# Substitutions in a minibinder against an Exiguobacterium GGDEF domain-containing protein

The target is a GGDEF domain-containing protein from Exiguobacterium.

Target sequence: MPNRRNFYERAGQAILEQDSVTVVVVDLDGFKSINDTYGHQIGDAFLIHLAQLLERTVKPPGFAARVGGDEFFLLLPNQTPDQLHRFAASLLETFQENPFILAEELIEIRTSIGLSYSPDHGISLDTLIHHADQAMYHIKYNGKNGYRIHDTLDSIQRPSEGGTR

Starting binder sequence: SKEEEIQLLKDRLELAQEQFAEALDALIKYNPEEGGKALKQILKTIDHYGKVVAKLIRQIEEVKAQ

In silico complex, binder last:
Amino acid sequence: MPNRRNFYERAGQAILEQDSVTVVVVDLDGFKSINDTYGHQIGDAFLIHLAQLLERTVKPPGFAARVGGDEFFLLLPNQTPDQLHRFAASLLETFQENPFILAEELIEIRTSIGLSYSPDHGISLDTLIHHADQAMYHIKYNGKNGYRIHDTLDSIQRPSEGGTR
Amino acid sequence: SKEEEIQLLKDRLELAQEQFAEALDALIKYNPEEGGKALKQILKTIDHYGKVVAKLIRQIEEVKAQ
Repeated sequence: MPNRRNFYERAGQAILEQDSVTVVVVDLDGFKSINDTYGHQIGDAFLIHLAQLLERTVKPPGFAARVGGDEFFLLLPNQTPDQLHRFAASLLETFQENPFILAEELIEIRTSIGLSYSPDHGISLDTLIHHADQAMYHIKYNGKNGYRIHDTLDSIQRPSEGGTR
Repeated sequence: SKEEEIQLLKDRLELAQEQFAEALDALIKYNPEEGGKALKQILKTIDHYGKVVAKLIRQIEEVKAQ
């Protein structure tokens, strides 16, 4: 699986060559708890399982990269917003259908997923990553195990709708 | 689209069928000296993916019937 450097090289080239690209940030929910409960050897096997799922799910010319211990980036060229909603929903279903199986347990794959696409959410790789990361953190702090496509209004502070009176 | 939804379901079905087939092969090759945990894991994998395959087949037929 590509690393962080390989992602930046290939995704940077894709931005120059394609009409639109999507950056997807995938953060594994509760990975520390998996290590604490089962030890690092099982935790490493869990990450390998997740990486293999991503590689089998993301079709060329798209690709997946592992950029941190429990964090992955995907690049998806030339997707419509409707295709991104379907992709993200199908990815979460794939995770649900492919738990990490131990002799006595099924360990669920739960992830917080953020998506951003050019040109609507930015034209540079760094901006797209930042916006996808913001969308992912929104999921992480609002129930986890879901996806969010960056909303341009997320970059503009909005009055709280759940405020007082 | 309907066609895109069916294709996504077929991709997920293919993954599940591969896992089911691998688990069946592991059962056929199972060596009792590997211990009871290995057998339990193989049987659990077969049960899990058998259910997933059945579910995905039903989902594909449901979408086709829409």

Every structure and binding outcome here is a computed prediction, with no measurement behind it.

## Design 1: Lys55 to Arg

Does changing the starting binder's Lys55 to Arg strengthen or weaken the complex?

Prediction: It strengthens it. Lys55, on helix 2, has no lasting target contact, whereas Arg55 forms a salt bridge with target Glu97. Arginine's longer reach and broad charged group probably help it meet the carboxylate. Although binder Lys44 loses a hydrogen bond to the backbone of target Glu104, this becomes the working design.

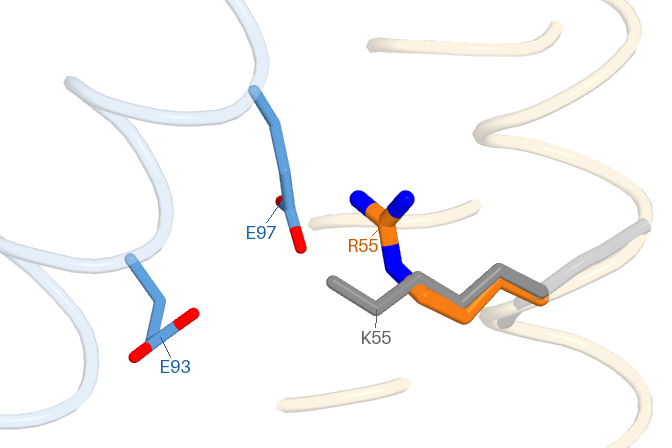
Lys55 to Arg, with the old side chain in gray, the new one in orange, and target Glu93 and Glu97 in blue. Each close-up shows one of several predicted models, with close polar atoms joined by dashes; a bond that most other predictions lack is treated as absent in the text.

## Design 2: Gln19 to Glu

Were the binder to carry Gln19 to Glu, how would it fare relative to the working design?

Prediction: Likely far worse. Gln19, on helix 1, only grazes target Asn98, and the variant cannot be placed on the target with confidence. A negative charge may be costly here, though the contacts do not establish why. Gln19 stays.

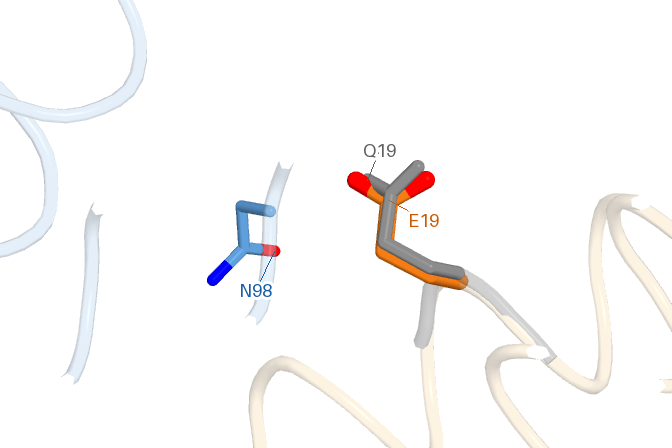
Gln19 to Glu near target Asn98, with the variant laid onto the earlier pose.

## Design 3: Gln41 to Met

Does Gln41 to Met bring about stronger binding than the working design's?

Prediction: Yes, much stronger. On helix 2, Gln41 hydrogen-bonds to the backbone of target Ile101 and rests against Leu102 and Ala103. Methionine gives up that bond and lies against Ile101 and Ala103, while binder Leu15 gains contact with target Asn98. A flexible nonpolar chain seems to suit this hydrophobic patch. Met41 is carried forward.

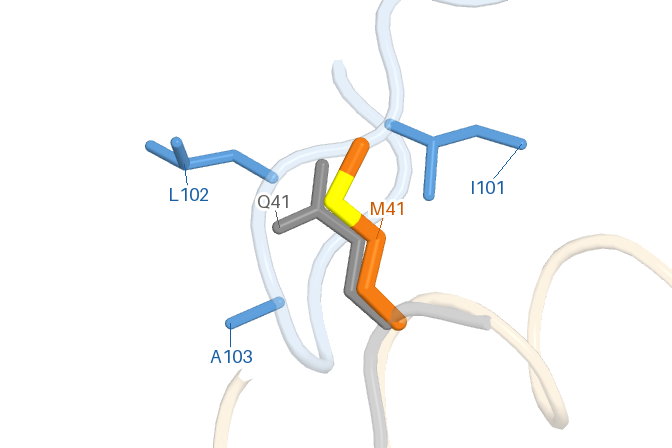
Gln41 to Met beside target Ile101, Leu102 and Ala103.

## Design 4: Tyr49 to His

Does Tyr49 to His strengthen or weaken the complex?

Prediction: It weakens it. Tyr49, on helix 2, both packs against target Asn98 and hydrogen-bonds to it. Histidine, apparently too short to do the same, only brushes target Glu97, Asn98 and Ile101. Binder Leu15 and Leu56 also lose their respective contacts with Asn98 and Glu97. Tyr49 stays.

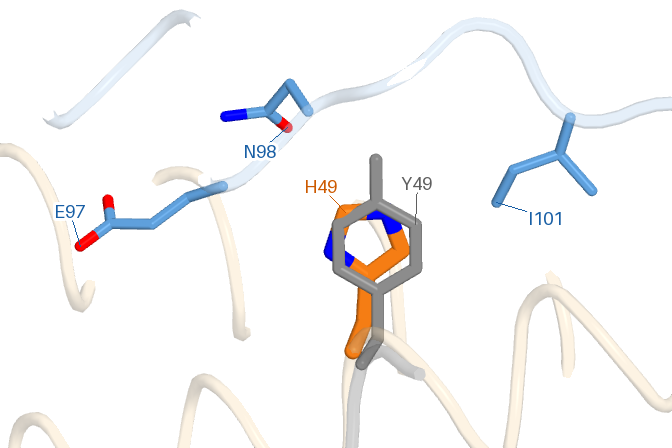
Tyr49 to His with target Glu97, Asn98 and Ile101.

## Design 5: Leu8 to Asp

How would a binder carrying Leu8 to Asp compare with the working design?

Prediction: Likely on par. Leu8, on helix 1, lies against target Arg86 and Ser90. Aspartate instead hydrogen-bonds to Ser90, and binder Glu4 loses its hydrogen bond to target Gln83. The gain and losses may roughly cancel. Leu8 is retained.

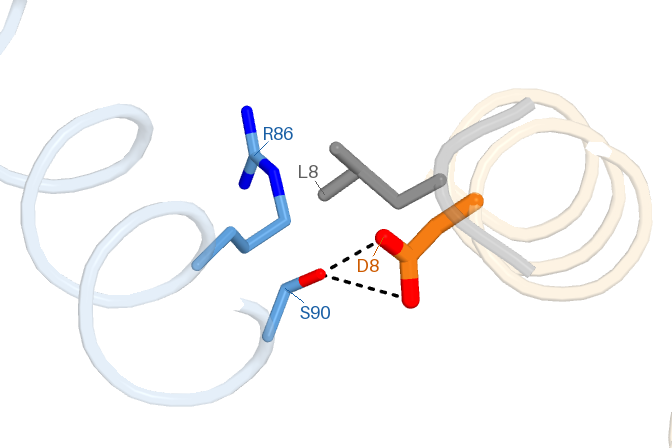
Leu8 to Asp beside target Arg86 and Ser90.

## Design 6: Gln19 to Leu and Lys37 to Leu

Do Gln19 to Leu and Lys37 to Leu together bring about stronger binding?

Prediction: No, binding weakens. On helix 2, Leu37 settles against target Ala103, which lysine only skims. Leu19 remains marginal, grazing target Arg56 as well as Asn98, and binder Leu15 loses contact with Asn98. Neither substitution can be blamed alone, and neither is kept.

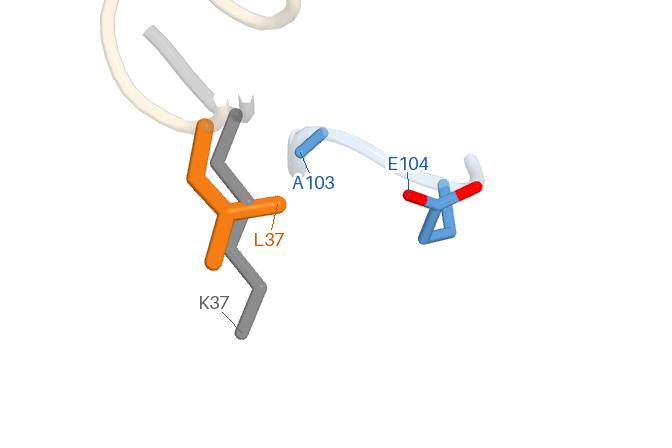
Lys37 to Leu with target Ala103 and Glu104.

## Design 7: Ala26 to Arg and Thr45 to Val

Do Ala26 to Arg and Thr45 to Val strengthen or weaken the complex?

Prediction: They strengthen it. Position 26, on helix 1, has no persistent target contact before or after. On helix 2, valine meets target Ile101 as threonine does, with a methyl replacing the hydroxyl, which may suit that nonpolar neighbor.

Target Glu104 switches its salt bridge from binder Lys40 to Lys37 and gains contact with binder Met41. Binder Glu4 gains packing against target Gln83, while binder Leu56 leaves target Glu97. The credit cannot be divided, and both substitutions join the working design.

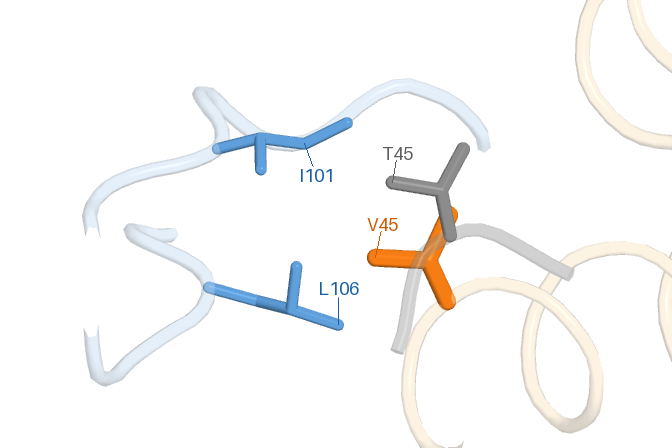
Thr45 to Val with target Ile101 and Leu106.

## Design 8: Leu15 to Asn

Were the binder to carry Leu15 to Asn, how would it fare?

Prediction: Likely far worse than the working design. Leu15, on helix 1, nestles against target Arg56 and Asn98. Asparagine hydrogen-bonds to both, but those bonds probably fail to repay the lost packing and the cost of stripping water from an amide. Leu15 stays.

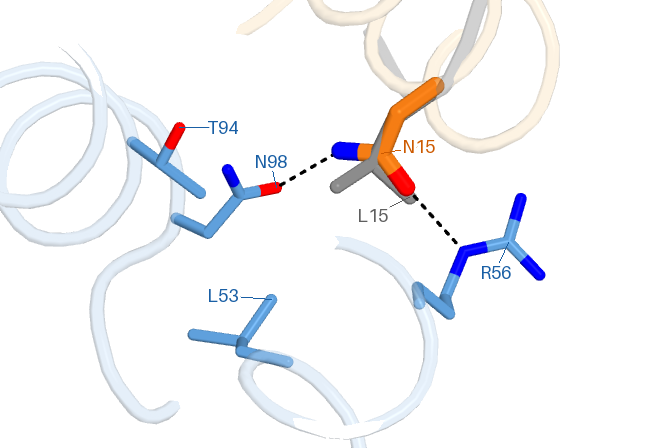
Leu15 to Asn among target Leu53, Arg56, Thr94 and Asn98.

## Design 9: Val52 to Arg

Does Val52 to Arg give stronger binding than the working design's?

Prediction: No, binding weakens greatly. Both side chains rest against target Glu97 from helix 2, and arginine forms no salt bridge despite its opposite charge. Its bulk may be hard to accommodate, but the contacts do not explain so large a loss. Val52 stays.

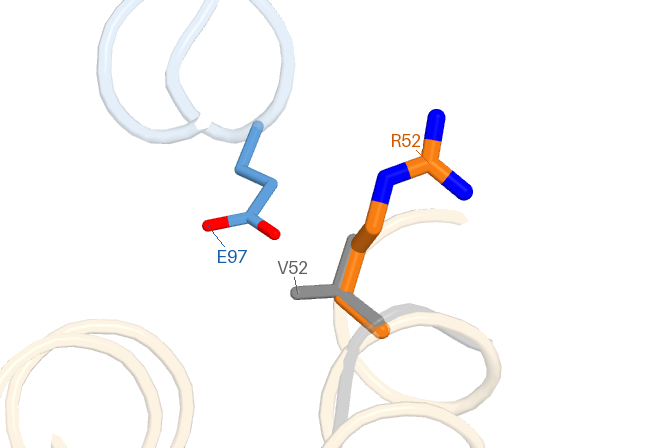
Val52 to Arg beside target Glu97.

## Design 10: Lys44 to Leu and Tyr49 to Met

Do Lys44 to Leu and Tyr49 to Met strengthen or weaken the complex?

Prediction: They weaken it greatly. On helix 2, Lys44 lies against target Leu106, and Tyr49 packs and hydrogen-bonds with target Asn98. Methionine lacks tyrosine's hydroxyl and leucine lacks lysine's charge, but the variant has no reliable modelled placement, so the cause is unresolved. Both are dropped.

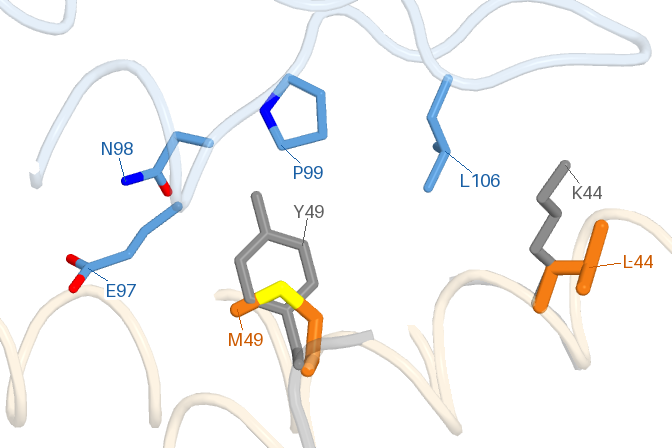
Lys44 to Leu and Tyr49 to Met, laid onto the earlier pose, with target Glu97, Asn98, Pro99 and Leu106.

## Design 11: Leu43 to Lys

With Leu43 to Lys, how would the binder compare with the working design?

Prediction: Likely about the same. Neither side chain at this helix 2 position engages the target steadily, which probably explains the indifference. Leu43 is retained.

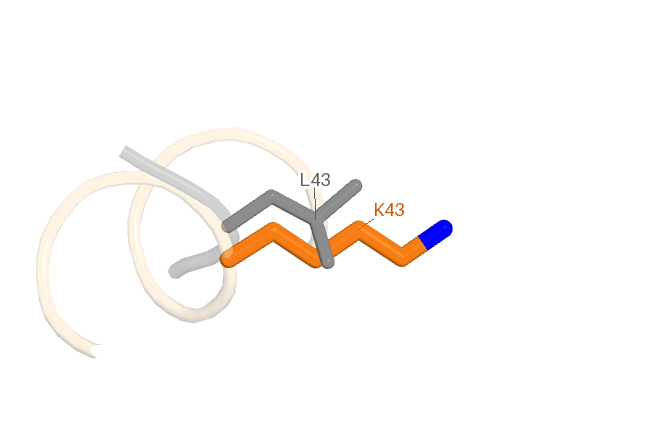
Leu43 to Lys, with no target residue close enough to draw.

## Design 12: Leu15 to Ala

Does Leu15 to Ala bring about stronger binding?

Prediction: No, binding is much weaker. Where leucine packs against target Arg56 and Asn98, alanine's lone methyl scarcely reaches Arg56. Being nonpolar seems insufficient without the volume to fill the site. Leu15 stays.

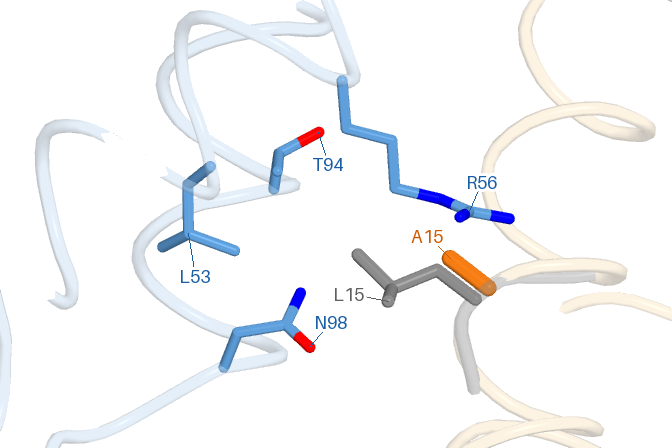
Leu15 to Ala among target Leu53, Arg56, Thr94 and Asn98.

## Design 13: Leu15 to Ile

Does Leu15 to Ile strengthen or weaken the complex?

Prediction: It does neither. Isoleucine keeps the packing against target Arg56, though not against Asn98. Matching leucine's size and nonpolar character appears to matter more than reproducing each contact. The working design keeps Leu15.

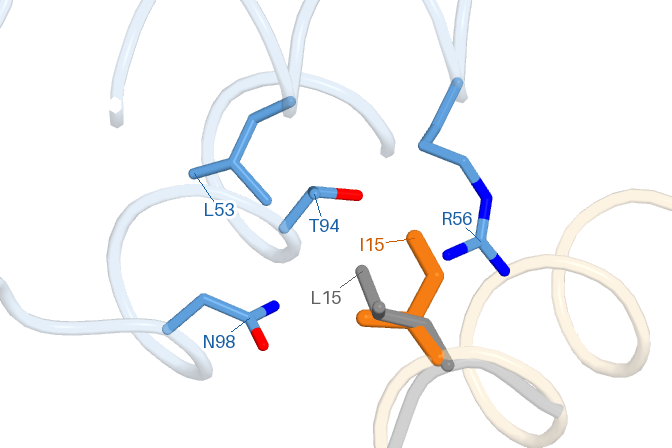
Leu15 to Ile among target Leu53, Arg56, Thr94 and Asn98.

## Design 14: Glu18 to Lys and Arg55 to Ile

Were the binder to carry Glu18 to Lys and Arg55 to Ile, how would it fare?

Prediction: Likely far worse than the working design. Glu18, on helix 1, forms a salt bridge with target Arg56, as binder Arg55 does with target Glu97. Neither replacement holds a target contact. Lost charge pairing is the likely cause, though each substitution's share is unknown. Both are dropped.

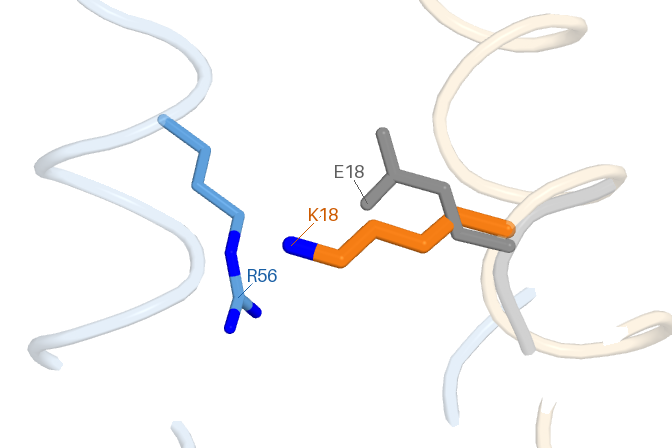
Glu18 to Lys near target Arg56.

## Design 15: Leu15 to Phe

Does Leu15 to Phe give stronger binding than the working design's?

Prediction: No, binding weakens. The ring keeps leucine's contacts with target Arg56 and Asn98 and adds Leu53, but binder Leu8 loses contact with target Ser90. The extra bulk may shift how helix 1 sits. Leu15 stays.

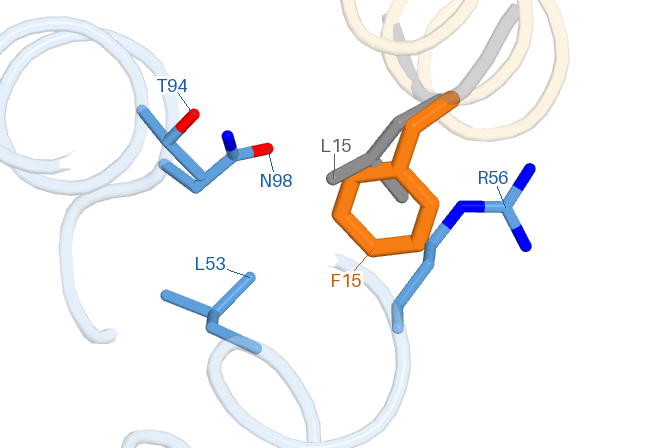
Leu15 to Phe among target Leu53, Arg56, Thr94 and Asn98.

## Design 16: Glu4 to Thr and Leu15 to Arg

Do Glu4 to Thr and Leu15 to Arg strengthen or weaken the complex?

Prediction: They weaken it greatly. Glu4, on helix 1, packs and hydrogen-bonds with target Gln83 and forms a salt bridge with target Arg86. Threonine merely brushes Gln83, although binder Glu5 takes over the bridge.

Arg15 keeps leucine's packing partners, adds target Leu53 and hydrogen-bonds to target Asn98, but puts positive charge near target Arg56. That repulsion, the lost Glu4 contacts, or both may be responsible. Neither substitution is kept.

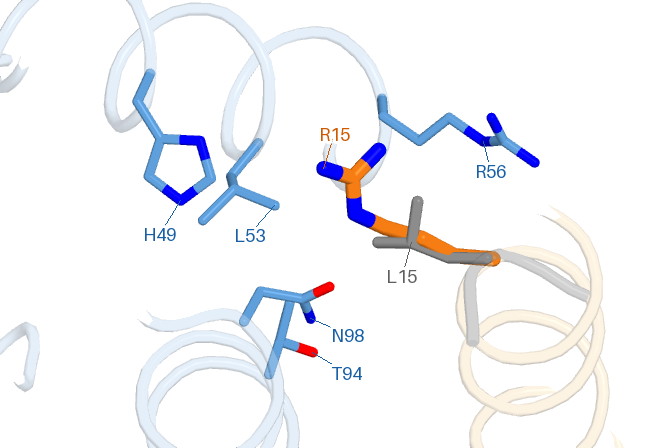
Leu15 to Arg among target His49, Leu53, Arg56, Thr94 and Asn98.

## Design 17: Glu14 to Ile

How would a binder carrying Glu14 to Ile fare relative to the working design?

Prediction: Likely on par. From helix 1, both side chains only skim target Arg56, so the position seems too peripheral for this loss of charge to matter. Glu14 is retained.

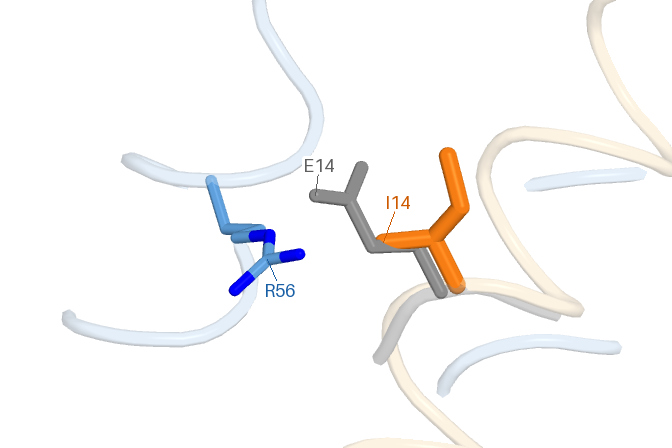
Glu14 to Ile near target Arg56.

## Design 18: Lys44 to Ile

Does Lys44 to Ile bring about stronger binding?

Prediction: No, binding is far weaker. Lys44 rests against target Leu106, whereas the variant adopts a different pose, with Ile44 against the target's Ala45 and Ile48. Lysine's long chain and charged tip may help specify the original orientation, consistent with the poor result of the pair containing Leu44. Lys44 stays.

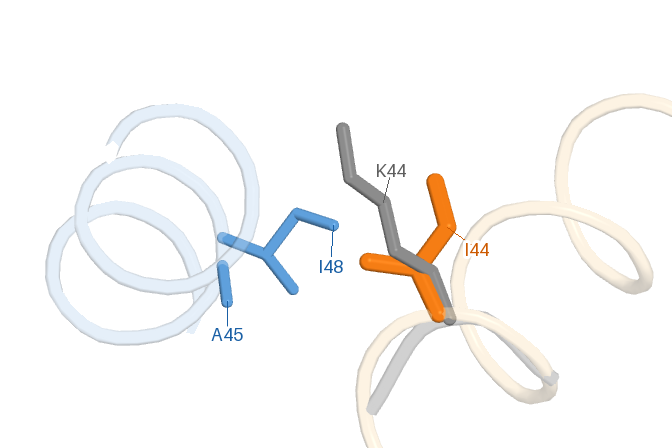
Lys44 to Ile with target Ala45 and Ile48, the old binder laid onto the new pose.

## Design 19: Leu8 to Lys

Does Leu8 to Lys strengthen or weaken the complex?

Prediction: It weakens it. Lysine keeps leucine's contact with target Arg86 but loses Ser90, and binder Glu4 no longer packs against target Gln83. Leucine and aspartate both engage Ser90 without bringing positive charge toward Arg86, which may be why they fare better. Leu8 stays.

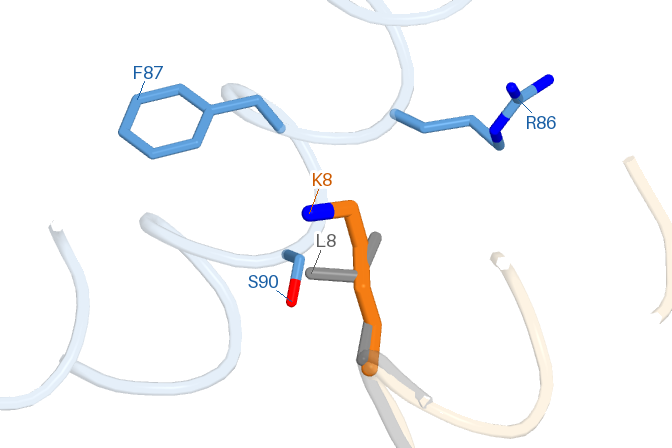
Leu8 to Lys with target Arg86, Phe87 and Ser90.

## The final design

Design 7 is the best overall, combining Lys55 to Arg, Gln41 to Met, Ala26 to Arg and Thr45 to Val. It is predicted to bind far better than the starting binder, and its interface is modelled with confidence.

Final sequence: SKEEEIQLLKDRLELAQEQFAEALDRLIKYNPEEGGKALKMILKVIDHYGKVVARLIRQIEEVKAQ

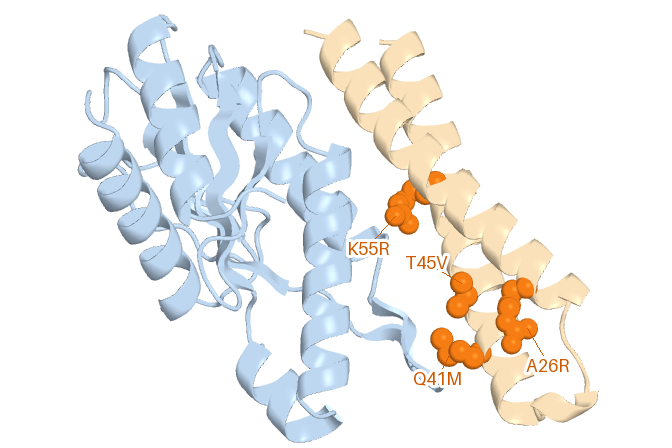
The final complex, with the target in pale blue, the binder in pale orange and the side chains that differ from the start as orange spheres.

## What this target wants from a binder

On binder helix 1, the predictions favor a medium-sized aliphatic residue, leucine or isoleucine, at position 15 against target Arg56. Position 8 accepts leucine or aspartate, both of which engage target Ser90. The modelled salt bridges pair binder Glu4, Arg12 and Glu18 with target Arg86, Glu97 and Arg56 respectively, although no design isolates their value.

On helix 2, the predictions favor methionine at 41, along the target stretch from Ile101 to Leu106, and arginine at 55, paired with target Glu97. They also favor keeping Lys44, Tyr49 and the compact Val52, against target Leu106, Asn98 and Glu97 respectively. Val45, against target Ile101, is supported only together with binder Arg26. Binder His48 hydrogen-bonds to the backbone of target Glu97 but is untested.

The predictions disfavor tiny, polar or bulky residues at binder position 15, lysine at 8, glutamate at 19, isoleucine at 44, histidine at 49, arginine at 52, and removing the salt bridges at 18 and 55 together. Overall, they favor side chains whose size and polarity fit the site over those that simply add a contact or hydrogen bond.